The binder covers a surface of flavodoxin made up of a hydrophobic, phenylalanine-rich helical patch, neighbouring loops that offer backbone hydrogen bonds and aromatic side chains, and a lysine-bearing edge.

Target sequence: MSKAIVVYYSYEGSTEEIAEALSDYLKIDLLEIKPINEKKATGFSKFFWGGSQVVMGKTPELSKMDKNIDDYDTIIIGSPTWAGSYTPPVKTLFDKGFVKDKKVAYFYSHLGGDSKVESKVRALIEKNNQLIGIKAIKDVATSKDQALKDIKNWADSLAL

Starting binder sequence: SEYERMEKIMDKLIDKVQELLEKKKEIEEEDDDDDDVIEIIDELIKILIALIVAIGIKYGFFYF

The predicted pose of the binder on its target:
């Protein structure tokens, strides 16, 4: 049997709720990644900080992980969308080699401006991994029940 | 769509920031302390990031 884990980054909790539900639904391990120098900001400062991190290609150092990604064959990654892209902690996972030679599924939360997110995610993941699925979850905070139904349906489609 | 057009514009602005970052690195490696040129590049980068963010807020390219 292959072993799978949900690995997620969440800033305001929406991605965390989906990742927790997915882990519970699939009965698999869950791991939160946390950048050590995350700026907690509000208003425009939040957008400017988050946008600058993406635009500058930052790969923040992550705090100690309670699970070893090397122990798993399939990695399901969840992240919010910043500047129409994946987030800097996710970039760290791939650019620093935490996730390589794996089957990878990816889900992301967004507000509609996601037309190139899939191509950016594919380019990041397929360098050293096999991408087995991508799922967009729109407006989690406002449509939580639908988001939970959508992620469970997507989980079934992955045939883990 | 307008979202795809705005995303293309945003990508071009991001590319320009990357070009400026590389130029800044080249100047810093020359080790001549040309602080005036570096300061201008830093201000240009800030302006471009502010524009990227404004577009991203308006068209929904951020979700936290």
């Amino acid at each position: 049997m292959s072993k799978a884990i949900v690995v997620y980054y969440s800033y305001e909790g929406s991605t965390e709720e989906i990742a927790e539900a997915l882990s519970d639904y699939l009965k698999i391990d869950l791991l939160e990644i946390k950048p050590i120098n995350e700026k907690k900001a509000t208003g425009f400062s939040k957008f400017f900080w988050g946008g600058s991190q993406v635009v500058m290609g930052k790969t923040p150092e992550l705090s100690k992980m309670d699970k070893n990604i090397d122990d798993y064959d399939t990695i399901i990654i969840g992240s919010p969308t910043w500047a129409g892209s994946y987030t800097p902690p996710v970039k760290t996972l791939f650019d620093k080699g935490f996730v390589k030679d794996k089957k990878v599924a990816y889900f992301y939360s967004h507000l509609g401006g996601d037309s190139k997110v899939e191509s950016k995610v594919r380019a990041l993941i397929e360098k050293n991994n096999q991408l087995i699925g991508i799922k967009a979850i729109k407006d989690v905070a406002t449509s939580k029940d639908q988001a939970l139904k959508d992620i469970k349906n997507w989980a079934d489609s992955l045939a883990l | 769509s307008e979202y795809e057009r705005m995303e293309k514009i945003m990508d071009k602005l991001i590319d320009k920031v990357q070009e400026l970052l590389e130029k800044k690195k080249e100047i810093e490696e020359e080790d001549d302390d040309d602080d005036d040129v570096i300061e201008i590049i830093d201000e240009l980068i800030k302006i471009l990031i502010a524009l990227i963010v404004a577009i991203g807020i308006k068209y929904g390219f951020f979700y936290f």

The 64-residue minibinder meets this surface with two helices and an aromatic C-terminal tail. In each round, substitutions are made in the binder that is the running best, and the result is compared with it. The structures and the direction of every change in binding are computational predictions that no measurement has confirmed.

## Round 1

Ile49 to Met in helix 2 is paired with Phe62 to Tyr in the tail. Ile49 rests on target Phe48 and Ser52, and Phe62 on target Phe47, Gly51, Trp82 and Ala83. The variant ranks worse than the starting design and is dropped.

Met49 additionally reaches target Gly51 and Val55, and Tyr62 hydrogen bonds to the backbone of target Phe47. However, binder Ile52, Gly60 and Phe61 lose interactions, suggesting that the new side chains fit at their neighbours' expense.

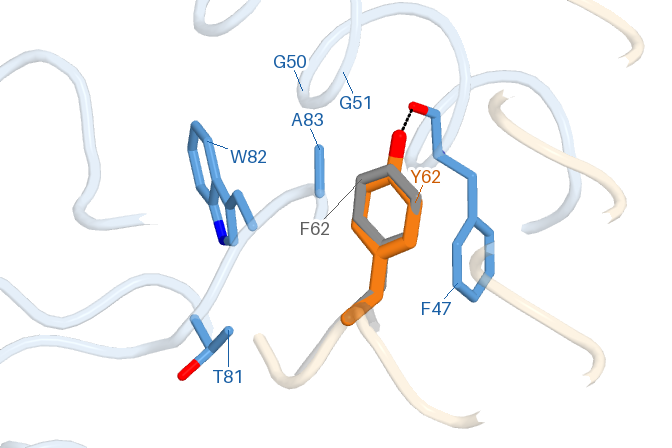
Phe62 to Tyr near target Phe47, Gly51 and Trp82, with the old side chain gray, the new one orange and target residues blue. In every panel, a dashed line is a polar contact in that particular model; the text goes by what most predictions agree on, which may be fewer bonds.

## Round 2

Tyr3 to Arg in helix 1 accompanies Ile49 to Leu. Tyr3 only grazes target Gly113, while Ile49 contacts target Phe48 and Ser52. The pair is predicted to stabilize the complex, and this design becomes the running best.

Arg3 lies against target Gly113 and hydrogen bonds to the backbone of Gly112 and Asp114 in the same loop. Leu49 keeps the earlier packing and adds target Val55. Arginine suits exposed carbonyls and leucine a hydrophobic patch, so either could outweigh the interactions lost at binder Glu7, Gly60 and Phe61.

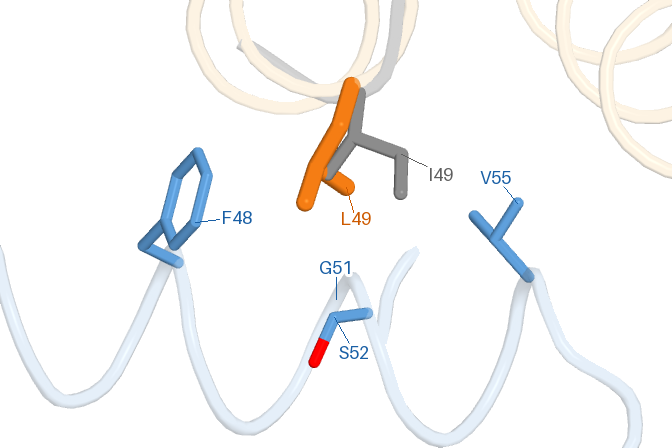
Ile49 to Leu beside target Phe48, Ser52 and Val55.

## Round 3

The substitutions are Val53 to Ile and Tyr63 to Arg. Val53, in helix 2, meets target Phe44, Phe47 and Phe48. Tyr63, in the tail, lies against target Ser14, Ser109, His110, Leu111 and Asp139 and hydrogen bonds to the target backbone at Thr81, Val140 and Ala141. The variant scores far below the running best.

Arg63 forms a salt bridge with target Asp139 and a hydrogen bond with Ser14, but loses the bonds to Val140 and Ala141. Ile53 loses target Phe44. The salt bridge may not repay the cost of partly burying arginine, or isoleucine may fit poorly.

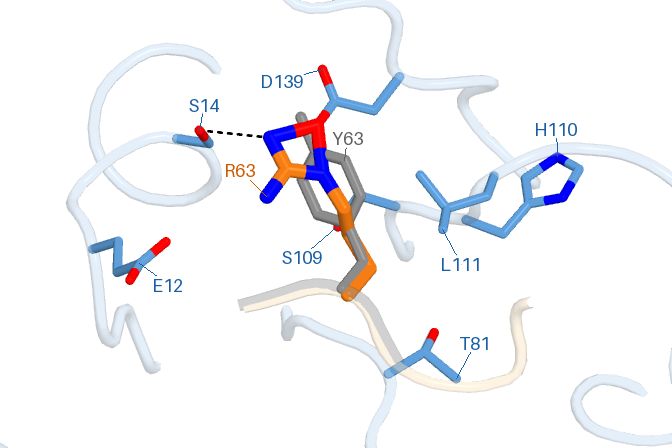
Tyr63 to Arg among target Ser14, His110 and Asp139.

## Round 4

Helix 2 receives Ala50 to Leu and Val53 to Thr. Ala50 scarcely reaches target Phe48, whereas Val53 contacts target Phe44, Phe47 and Phe48. The combination is expected to enhance affinity, and both substitutions are carried forward.

Leu50 now covers target Phe44 and Phe48, and Thr53, similar in shape to valine, retains the same partners. Added hydrophobic burial by leucine is a plausible cause, though neither substitution is tested alone.

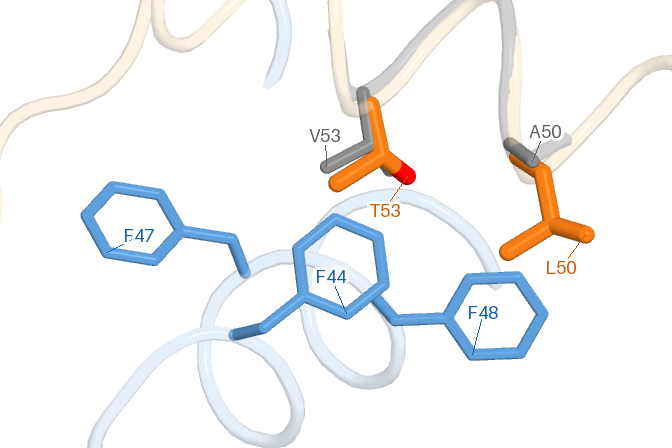
Val53 to Thr and Ala50 to Leu against target Phe44, Phe47 and Phe48.

## Round 5

Gln18 to Glu is combined with Phe64 to Ile. Gln18, in helix 1, hydrogen bonds to the backbone of target Val55. The terminal Phe64 sits among target Tyr11, Glu12, Lys46, Phe47 and Trp82, sharing a backbone hydrogen bond with Glu12. The design ranks far worse.

Glu18 has no lasting contact, as might be expected of a carboxylate unable to donate a hydrogen bond. Ile64 keeps its neighbours but lacks both the ring and the backbone bond. Either site could account for the decline.

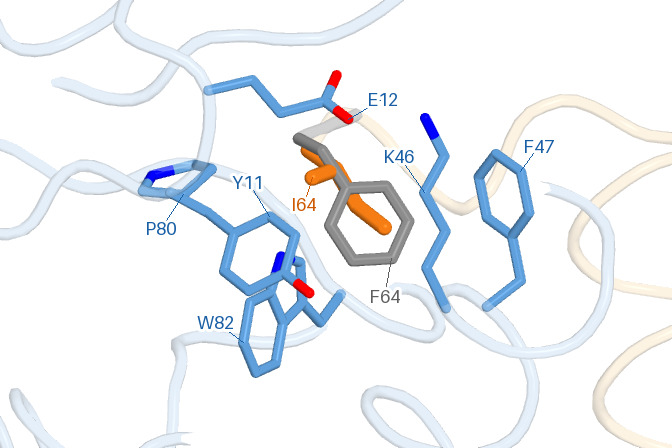
Phe64 to Ile among target Tyr11, Glu12, Phe47 and Trp82.

## Round 6

Thr53 to Leu and Ile57 to Tyr both alter helix 2. The old residues each contact target Phe44 and Phe47, and Thr53 also meets target Phe48. The pair is predicted to destabilize the complex greatly.

Leu53 touches target Phe47, Phe48 and Gly51, and Tyr57 only Phe47. Neither reaches target Phe44, and binder Leu50 loses its packing too. The bulkier side chains probably lift the helix away from the phenylalanine patch.

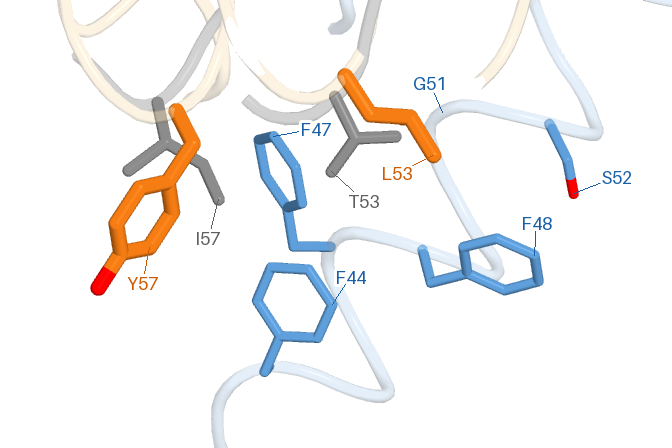
Thr53 to Leu and Ile57 to Tyr near target Phe44, Phe47, Phe48 and Gly51.

## Round 7

This round makes Asp11 to Glu and Tyr63 to Asp. Asp11, in helix 1, forms salt bridges with target Lys116 and Lys120. Tyr63 extends past target Ser109, His110 and Leu111 to Asp139, Val140 and Ala141. The variant ranks about level with the running best, which is retained.

Glu11 pairs only with target Lys120. Asp63 gives up the distant contacts but gains hydrogen bonds to target Trp82, Ser109 and the His110 backbone. These nearer bonds may compensate for the missing ring.

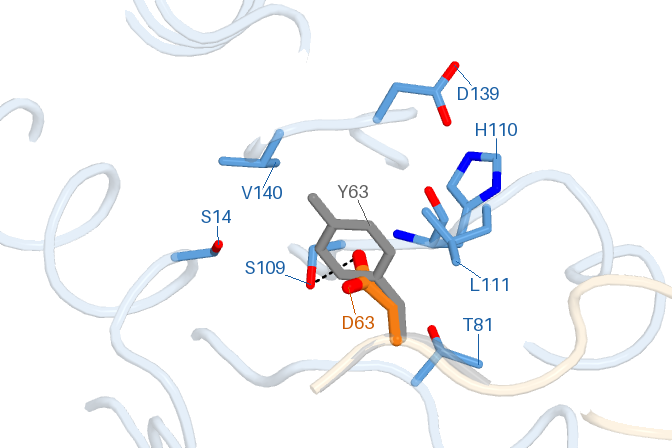
Tyr63 to Asp near target Ser109, His110 and Asp139.

## Round 8

Glu4 to Asp is tried with Tyr63 to Asp. Glu4, in helix 1, has no persistent target contact, while Tyr63 spans the surface from target Ser109 to Ala141. The pair is predicted to be harmless but brings no gain and is not adopted.

Asp4 also stays out of contact, and Asp63 repeats the hydrogen bonds of round 7. The similar result with a different partner suggests that position 63 can do without an aromatic ring.

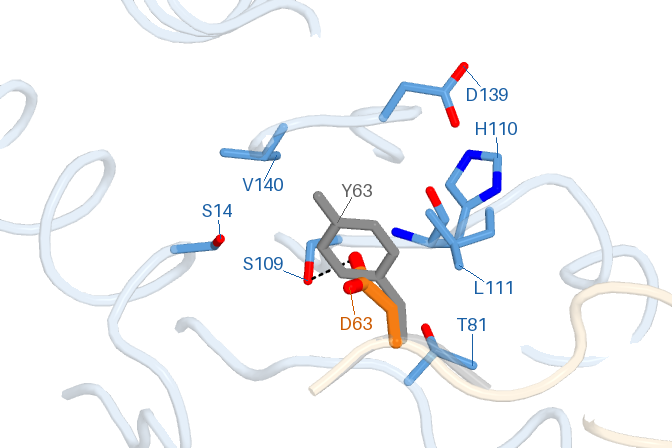
Tyr63 to Asp beside target Thr81, Ser109 and Leu111.

## Round 9

The tail receives Tyr63 to His and Phe64 to Ile. Tyr63 bonds to the backbone of target Val140 and Ala141, and Phe64 nestles among target Tyr11, Phe47 and Trp82. The result scores far below the running best.

His63 hydrogen bonds to target Ser109 but no longer reaches Asp139, Val140 or Ala141. Ile64 again lacks the backbone bond to target Glu12. Since a shorter residue can be tolerated at 63, and Ile64 also features in round 5, position 64 is the likelier cause.

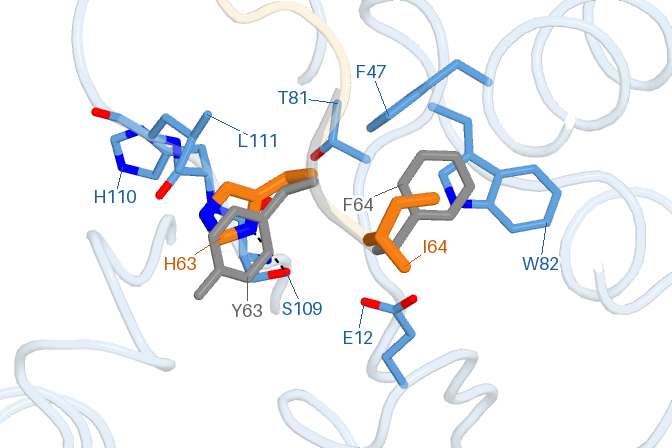
Tyr63 to His and Phe64 to Ile near target Glu12, Trp82 and Ser109.

## Round 10

Phe62 to Ile and Phe64 to Arg replace rings that both contact target Phe47 and Trp82. Together they are expected to reduce affinity sharply.

The binder cannot be placed reliably, so no new contacts can be described. Removing both rings may deprive the tail of its aromatic anchorage.

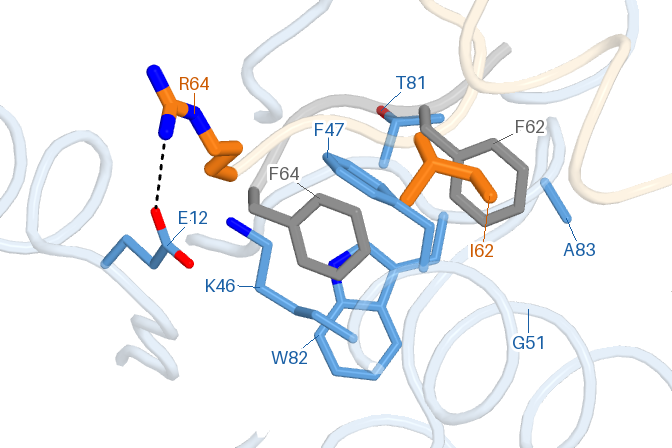
Phe64 to Arg and Phe62 to Ile with target Lys46, Phe47 and Trp82.

## Round 11

Lys8 to Leu in helix 1 joins Phe62 to Tyr. Lys8 only brushes target Lys116, and Phe62 lies among target Phe47, Gly51, Trp82 and Ala83. The pair is predicted to be harmful.

Leu8 makes no stable contact, and Tyr62 keeps its packing while again bonding to the backbone of target Phe47. The contacts do not explain the decline. Both Tyr62 variants rank worse, however, hinting that burying the hydroxyl costs more than its bond returns.

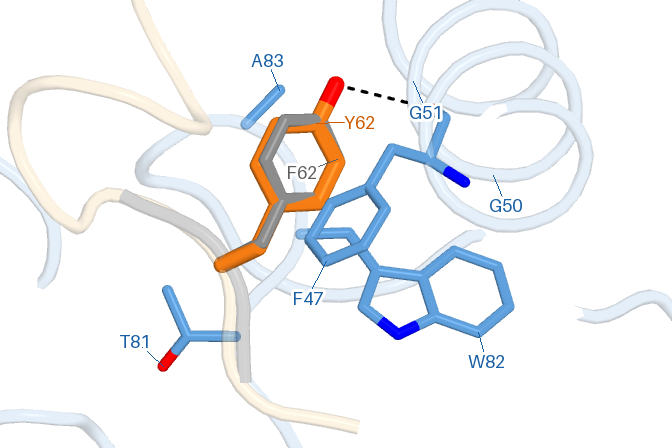
Phe62 to Tyr among target Phe47, Gly51, Trp82 and Ala83.

## Round 12

Glu7 to Asp is paired with Phe64 to Leu. Glu7, in helix 1, lies along target Ser115 and Lys116 and bonds to the latter's backbone. Phe64 occupies the site lined by target Tyr11, Phe47 and Trp82. The design ranks far worse.

Asp7 retains only packing against target Lys116. Leu64 keeps all its neighbours and the backbone bond to target Glu12. The loss may therefore reflect the missing flat ring, the shorter reach of aspartate, or both.

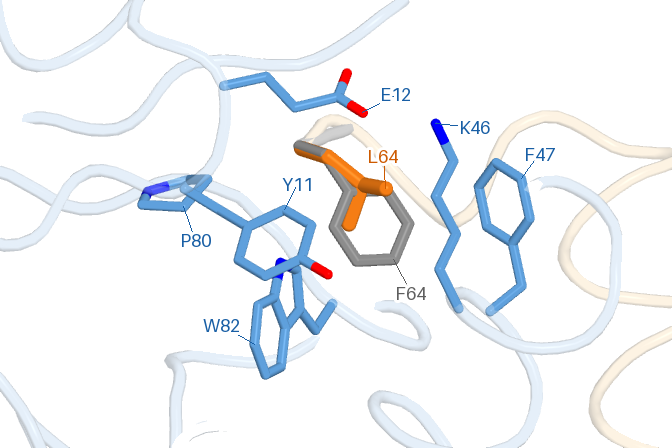
Phe64 to Leu among target Tyr11, Glu12, Phe47 and Trp82.

## Round 13

Gly60 to Phe and Phe61 to His alter the start of the tail. Gly60 is in marginal contact with target Leu111, while Phe61 both packs and forms backbone hydrogen bonds with target Ala83 and Gly84. The pair is predicted to be very harmful.

Phe60 rests on target Leu111 and His61 preserves the old contacts, but binder Arg3 loses its hold on the target loop from Gly112 to Asp114. A ring in place of glycine may crowd that region or restrict the turn, and histidine offers less hydrophobic surface.

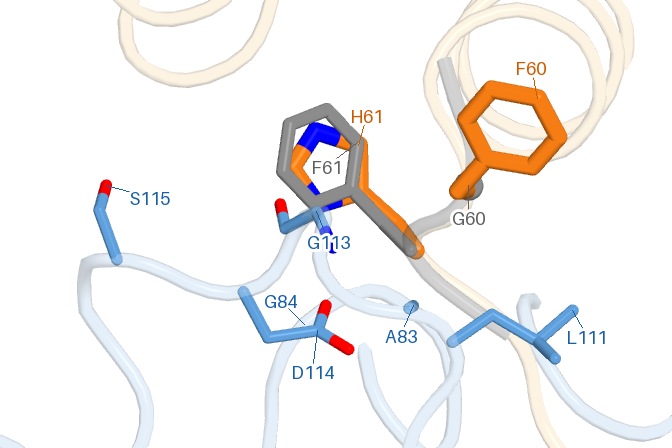
Phe61 to His and Gly60 to Phe near target Ala83, Gly84 and Leu111.

## Round 14

The substitutions are Asp11 to Leu and Leu50 to Ile. Asp11 pairs with target Lys116 and Lys120, and Leu50 covers target Phe44 and Phe48. The variant scores below the running best.

Leu11 touches target Lys116 but cannot form salt bridges, and Ile50 keeps only target Phe48. Binder Glu7 also comes close to the like-charged target Asp114. Poorer charge matching and reduced packing could both contribute.

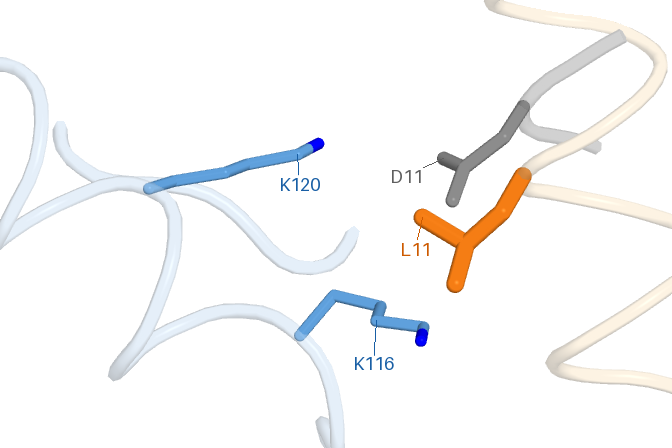
Asp11 to Leu beside target Lys116 and Lys120.

## Round 15

Phe61 to Thr accompanies Phe64 to Trp. Phe61 lies on target Ala83 and Gly84, and Phe64 among target Tyr11, Glu12, Lys46, Phe47 and Trp82. The combination is expected to reduce affinity.

Trp64 preserves the terminal contacts. Thr61 keeps its backbone bonds but loses packing against target Gly84, and binder Arg3 and Glu7 lose some interactions. The decline is smaller than with nonaromatic residues at 64, consistent with a preference for a ring, although the accompanying substitutions differ.

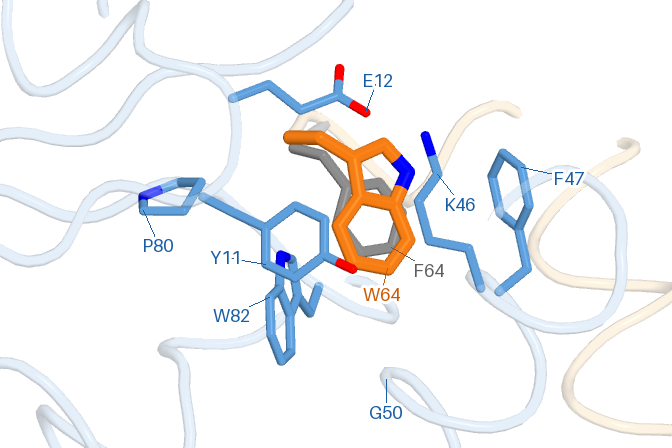
Phe64 to Trp among target Tyr11, Phe47 and Trp82.

## Round 16

Tyr63 to Phe is combined with Phe64 to Lys. Tyr63 contacts target Ser109, His110, Leu111 and Asp139 and bonds to the target backbone, while Phe64 sits against target Tyr11, Phe47 and Trp82. The pair is predicted to destabilize the complex severely.

Phe63 retains only the backbone bond to target Thr81, and Lys64 merely skims target Glu12, Ser14 and Pro80. A flexible, charged residue probably suits the aromatic site poorly, and losing the tyrosine hydroxyl may loosen the tail further.

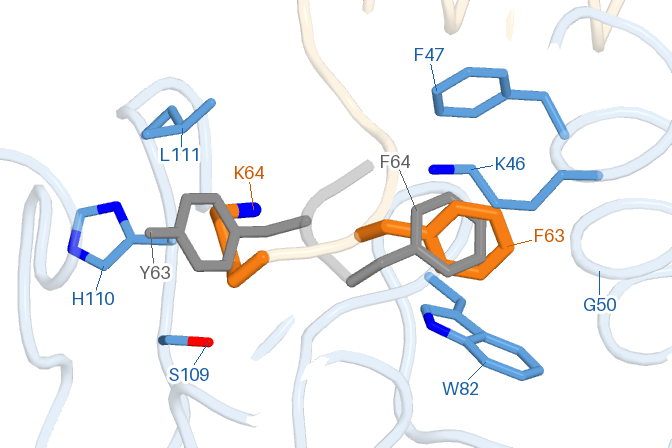
Tyr63 to Phe and Phe64 to Lys with target Phe47, Trp82 and His110.

## The final design

The best design overall is that of round 4. It carries Tyr3 to Arg, Ile49 to Leu, Ala50 to Leu and Val53 to Thr, ranks far better than the start, and has a confidently predicted interface.

Final sequence: SERERMEKIMDKLIDKVQELLEKKKEIEEEDDDDDDVIEIIDELIKILLLLITAIGIKYGFFYF

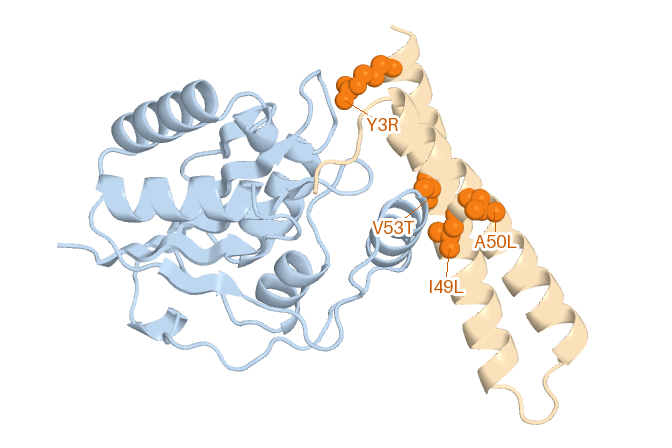
The whole final complex, with the target pale blue, the binder pale orange and side chains that differ from the start as orange spheres.

## What this target wants from a binder

Because substitutions come in pairs, preferences at single positions are inferences. On helix 2, the predictions favor leucines at 49 and 50, a compact threonine or valine at 53, and Ile57, together covering target Phe44, Phe47 and Phe48. On helix 1, they favor Arg3 and Glu7 for hydrogen bonds to the target backbone, and an acidic residue at 11 facing target Lys116 and Lys120. Binder Gln18 bonds to the backbone of target Val55, while the unvaried Met10, Ile14, Val17, Leu21 and Ile52 supply hydrophobic packing.

In the tail, the predictions favor Gly60 and phenylalanines at 61, 62 and 64, with tyrosine or aspartate providing hydrogen bonds at 63. They disfavor designs with a nonaromatic residue at 64, tyrosine at 62, added bulk at 53, 57 or 60, or leucine in place of the acid at 11.